Binder design against the MSP domain of C. elegans R05D3.5

The target was the MSP domain of the uncharacterized protein R05D3.5 from Caenorhabditis elegans.

Target sequence: HIAIEDRAHQSSRLQVQKVEFKCTEDRKPISVNLKLHNPTAVTVSYKVRCTSADIFRVQPPLGFVKPSETVSIVIWYQNQDKKDAISKNHYFAFYHTNSDGRTARELWANSKVEGVRRLPASFLST

Starting binder sequence: MSAAERARLRRRFRRLIRRAARARRFGRFRSPSERGRYFLGMWEEYDALKDRVDESGEEAVFSEETTAIESILQQADRENGLRITVQ

All structures and effects described here were predicted by a model, and none was tested at the bench.

Step 1. The starting binder received L40V+W43Y+V86L. In its second helix, L40 had rested against target V113 and V116, and W43 against target R118; in its strand, V86 had met target V16. The predicted effect was positive, and this became the working design. V40 now lay against target G115 and V116, Y43 reached both V116 and R118, and L86 kept the V16 contact. Binder D77 also gained a salt bridge to target R117 and a hydrogen bond to the R118 backbone. Smaller side chains may have seated the helix better, although no replacement was tested separately.

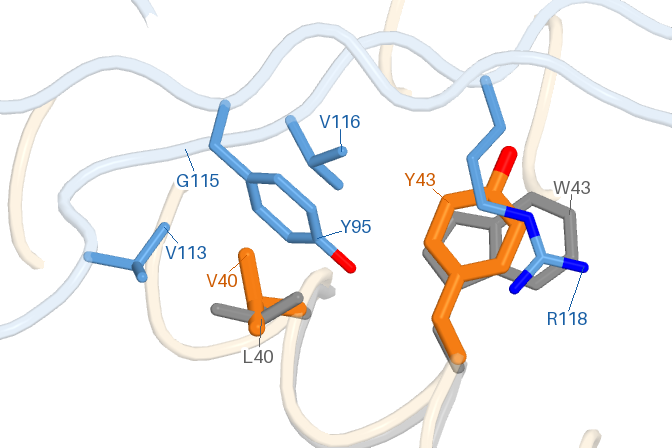
L40V and W43Y beside target V113, G115, V116 and R118, with old side chains in gray, new ones in orange and target residues in blue. The close-ups each come from a single predicted structure, whose polar contacts are dashed; the discussion ignores those that don't recur across predictions.

Step 2. G36Q+V40L+Y43W+L82F restored the original residues facing target V116 and R118. It also enlarged G36, which had grazed target E114 and G115, and loop residue L82, which had leaned on target N38, V44 and H96. The set was predicted to destabilize the complex greatly and was dropped. No reliable binding arrangement emerged. Glutamine may have needed room that glycine did not, but any of the replacements could have contributed.

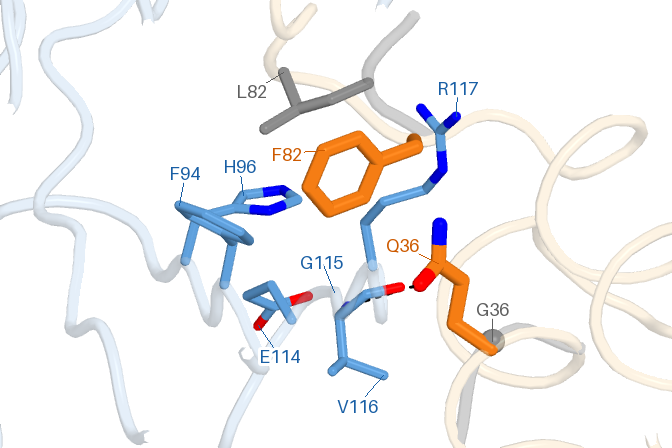
L82F and G36Q, with target F94, H96 and E114 to R117.

Step 3. In R24Y+Y38F+R52L+N80E, the first three replacements fell on helix positions without lasting target contact, while loop residue N80 had brushed target H96, E114 and R117. The predicted effect was strongly positive, and all four entered the working design. E80 made only faint contact with target R117. Binder L82 traded target H96 for V65, binder I84 lost target L36, and binder R37 lost its salt bridge to target E114. These shifts did not explain so large a gain. A negative charge near R117 or better packing within the binder might have helped.

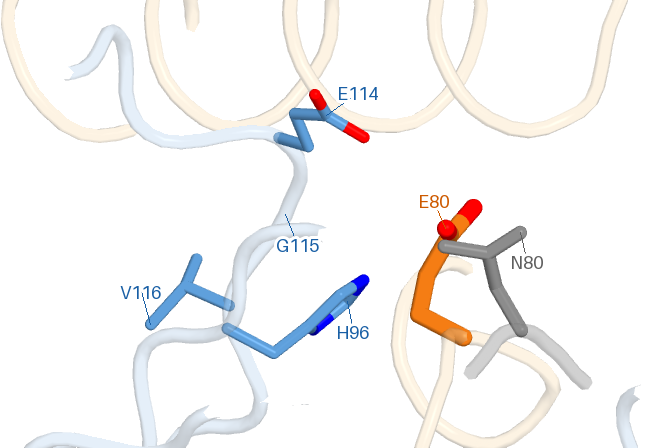
N80E near target H96, E114, G115 and V116.

Step 4. S63R changed a serine in the binder's third helix that had no regular partner on the target. The predicted effect was about neutral, so serine stayed. Arginine found no partner either, which probably explained the indifference. Elsewhere, binder I84 regained target L36, while binder L82 and R83 lost their packing against target V65 and H37, respectively.

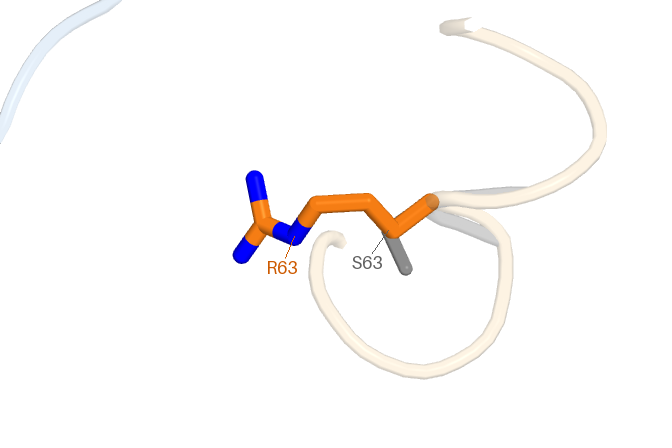
S63R, with no target residue close enough to be drawn.

Step 5. L86V returned the original valine to the binder's strand, where leucine was by then only skimming target V16, V32, N33 and L34. Predicted stability hardly moved, and the working design kept leucine. Valine nestled against target V16 and L34, and binder R37 recovered its salt bridge to target E114, but binder R78 came close to the like charge of target R117. Either hydrophobic side chain seemed acceptable here, which suggested that the gain in step 1 had come mainly from the helix.

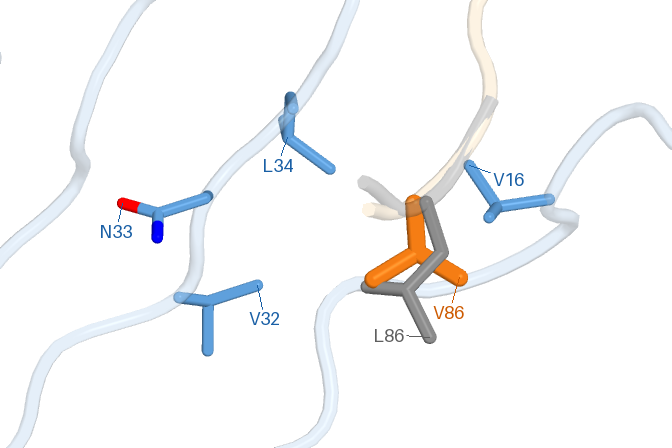
L86V beside target V16, V32, N33 and L34.

Step 6. E79Y put an aromatic ring in the loop before the binder's strand, replacing a glutamate with no persistent target contact. This alone had a large negative predicted effect and was rejected. The binder could no longer be placed with confidence, and no lost contact accounted for that. The glutamate may have supported the shape of the loop or a favorable overall charge.

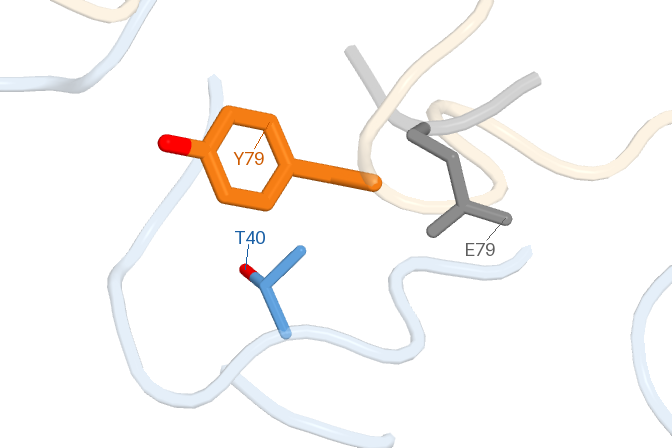
E79Y, shown with target T40.

Step 7. Next came G36A+Y43W+S71N+L82F. Binder G36 had lightly met target E114 and G115, Y43 had covered target V116 and R118, and S71 had lacked a steady partner. L82 had sat among target L36, N38, V44, Y46 and V65. The combination was predicted to destabilize the complex severely, leaving the working design unchanged. Its binding geometry was uncertain. Like step 2, it enlarged positions 36, 43 and 82 together, so crowding was plausible but could not be traced to one site.

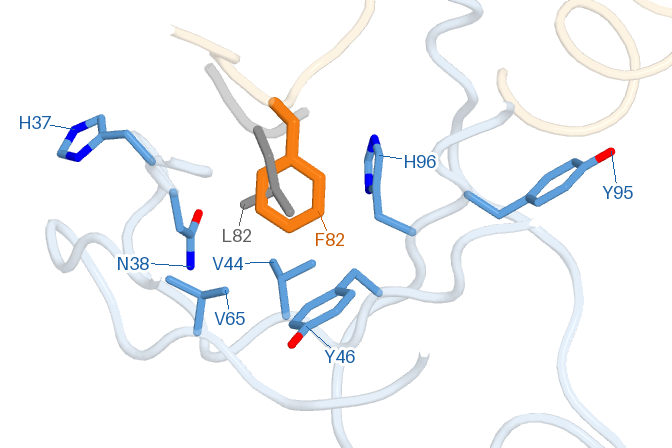
L82F among target H37, N38, V44, Y46, V65 and H96.

Step 8. K50H+D77Y+R78W+L82Q replaced three charged residues and the leucine on the target's V44, Y46 and V65 patch. K50 had grazed target N89. D77 had touched target V116, paired with R117 and hydrogen-bonded to the R118 backbone. R78 had lain along target Q17 and R117, its backbone bonded to Q15. The predicted effect was sharply negative, and the set was discarded. No trustworthy model of the complex resulted. Polar glutamine may have suited the largely hydrophobic patch poorly, or the adjacent new rings may have been too bulky.

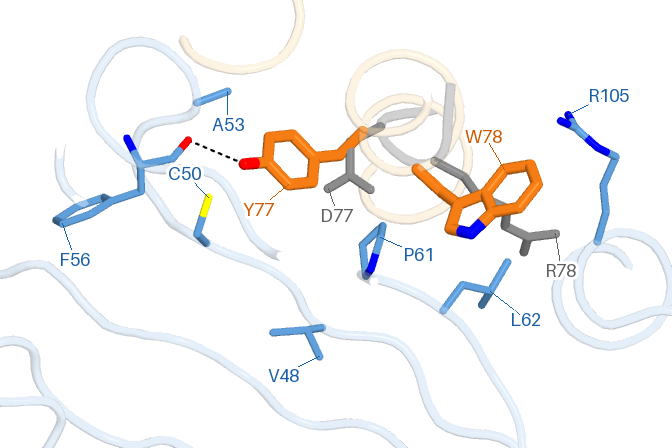
D77Y and R78W, with target V48, C50, F56, P61, L62 and R105.

Step 9. G81L+R83S+T85S altered the binder's strand and its approach. G81 had been in slight contact with target P39 and H96. R83 had hydrogen-bonded to target S11 and rested on Q15, H37 and P39, and T85 had also touched Q15. Their backbones had paired with target H37 and K35, respectively. These replacements were predicted to destabilize the complex greatly and were not kept. New contacts could not be assigned reliably. Serine offers less packing surface and favors strands less than threonine does, while leucine restricts a turn more than glycine, so the strand pairing may have suffered.

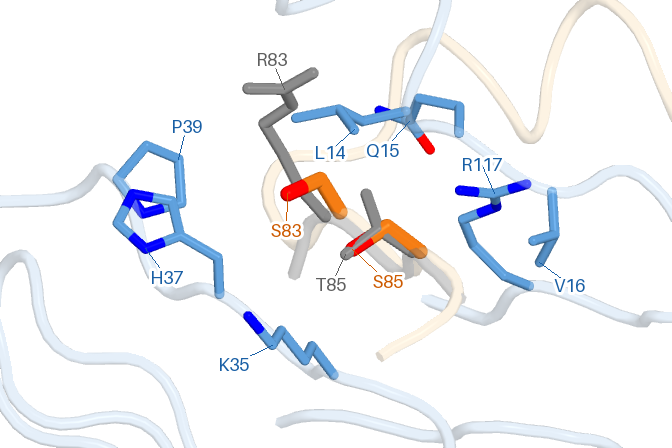
R83S and T85S near target L14, Q15, K35, H37 and P39.

Step 10. D77T removed the binder aspartate that had contacted target V116, formed a salt bridge and a hydrogen bond with R117, and bonded to the R118 backbone. The predicted effect was slightly positive, and threonine joined the working design. T77 only brushed target V116 and R117, but binder E80 and the G81 backbone gained hydrogen bonds to target H96, and L82 added target H37. A better-seated loop apparently made up for the lost salt bridge.

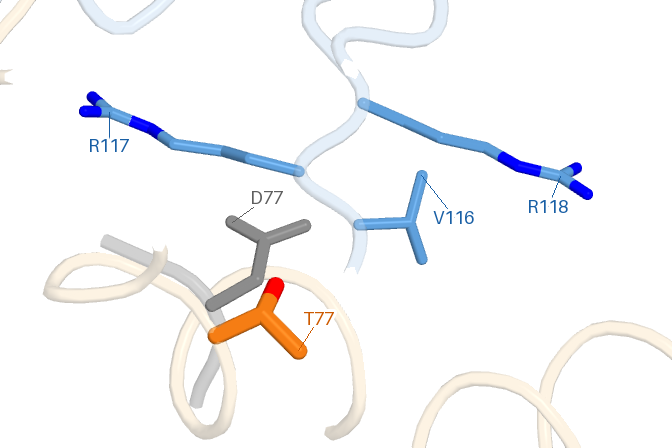
D77T beside target V116, R117 and R118.

Step 11. Q75E added a negative charge to the binder's third helix, where glutamine had made no sustained target contact. The replacement was predicted to stabilize the complex and was carried forward. Glutamate made no such contact either, so the interface offered no direct explanation. An effect on the helix itself, or on the charge balance of this arginine-rich binder, was possible.

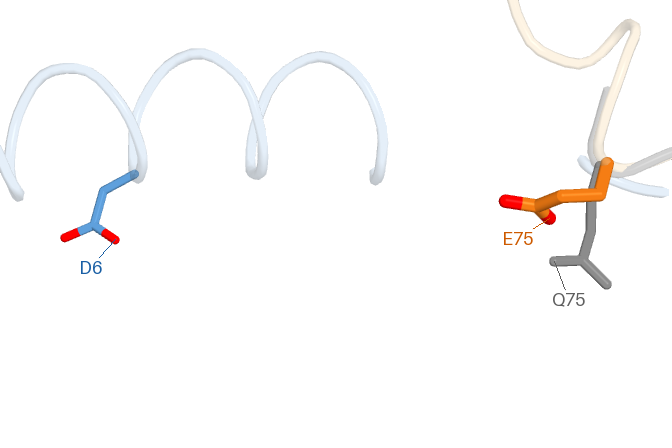
Q75E, shown with target D6.

Step 12. G36Q+Q74E+E80Q+L82F revisited the glycine beside target E114 and G115 and the leucine on the patch around target V44. It also changed two hydrogen-bonding residues: Q74, linked to the backbone of target Q17, and E80, linked to target H96. The predicted effect was heavily negative, so the working design stood. The binder's position was left unresolved. Glutamate cannot donate a hydrogen bond as glutamine can, which may have mattered at 74. Once again, the loss of G36 could not be separated from L82F.

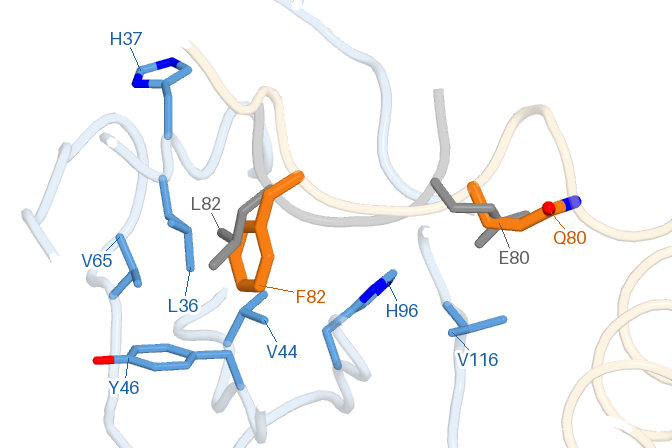
L82F and E80Q near target L36, H37, V44, Y46, V65 and H96.

Step 13. Y43W+Q74S+E79D+I84V enlarged the tyrosine on target V116 and R118 and shortened three other side chains. Q74 had bonded to the backbone of target Q17, and E79 by now to target S12. I84 had been lodged among target V16, L34, L36, F94 and L119, with backbone bonds to Q15 and V16. A large destabilization was predicted, and nothing was retained. With no dependable structure, the cause stayed open. Valine may have underfilled the hydrophobic pocket, and the shorter polar residues may have fallen short of their partners.

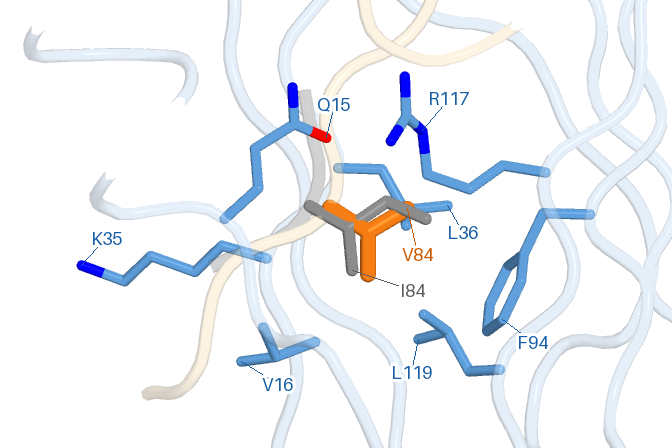
I84V among target V16, L36, F94 and L119.

Step 14. L82F was made alone, at the leucine that had contacted target L36, H37, N38, V44, Y46 and V65. The predicted effect was essentially neutral, and leucine remained. Phenylalanine kept all those neighbors and added target H96. Among other shifts, binder E70 gained a hydrogen bond to target N89, while binder G81 lost its bond to H96 and I84 lost target L36. The patch evidently had room for a ring. The losses in steps 2, 7 and 12 therefore probably involved the accompanying replacements, which always included one at G36.

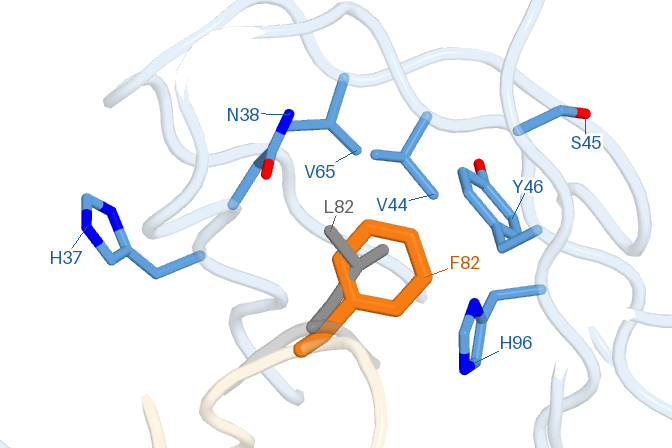
L82F beside target H37, N38, V44, Y46, V65 and H96.

Step 15. D47M exchanged an aspartate in the binder's second helix, which had formed a salt bridge with target R118, for uncharged methionine. It was predicted to destabilize the complex greatly, and aspartate was kept. The model gave no convincing placement for this variant. Methionine cannot balance an arginine's charge, so the result suggested that this ion pair helped anchor the helix.

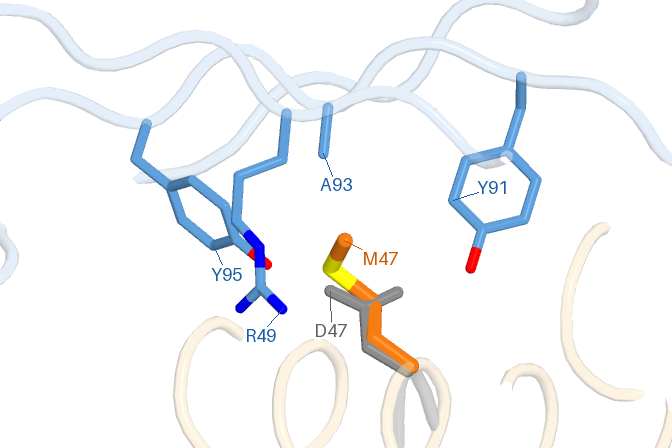
D47M, with target R49, Y91, A93 and Y95.

Step 16. S33I+R37F+E80F made three polar binder positions hydrophobic. S33 had just reached target E114, R37 had lain against it in a salt bridge, and E80 had hydrogen-bonded to target H96. The predicted effect was strongly negative, and the variant was set aside. No clear binding mode was found. Nonpolar groups probably suited these polar partners poorly, although the R37 salt bridge alone seemed an unlikely cause, since step 3 had improved while losing it.

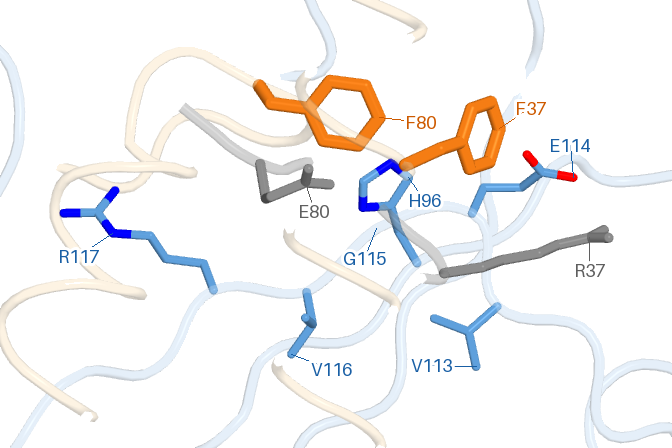
E80F and R37F near target H96 and V113 to R117.

The best design overall was the working design from step 11. It carried R24Y+Y38F+L40V+W43Y+R52L+Q75E+D77T+N80E+V86L, its interface was modelled with confidence, and the predicted effect relative to the start was strongly positive.

Final binder sequence: MSAAERARLRRRFRRLIRRAARAYRFGRFRSPSERGRFFVGMYEEYDALKDLVDESGEEAVFSEETTAIESILQEATREEGLRITLQ

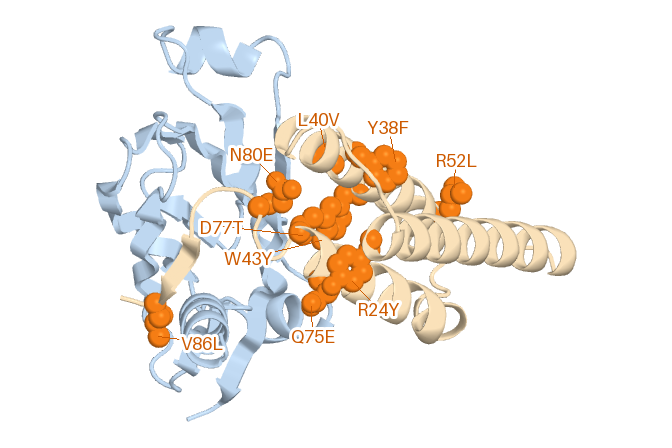
The whole final complex, with the target in pale blue, the binder in pale orange and side chains that differ from the start as orange spheres.

The predictions favored a binder whose residues 83 to 87 paired backbone to backbone with target H37, V16, K35 and N33. Hydrophobic side chains accompanied this pairing: I84 in the pocket around target L34, F94 and L119, leucine or phenylalanine at 82 against target V44, Y46 and V65, and leucine or valine at 86. Along target E114 to R118, the favored helix presented glycine at 36, arginine at 37, valine at 40, tyrosine at 43 and aspartate at 47, though only the last was tested alone. The binder's third helix and loop did best with glutamate at 75 and 79, threonine by a small margin at 77, and polar residues at 74 and 80 to meet target Q17 and H96. R24Y+Y38F+R52L+N80E was favored as a group.

The clearest things to avoid were the replacements of acidic D47 by methionine and of acidic E79 by tyrosine. Combined replacements also argued, less directly, against enlarging binder G36, making position 82 polar, trimming the side chains at 83 to 85, or replacing the polar partners of target E114 and H96 with hydrophobic ones.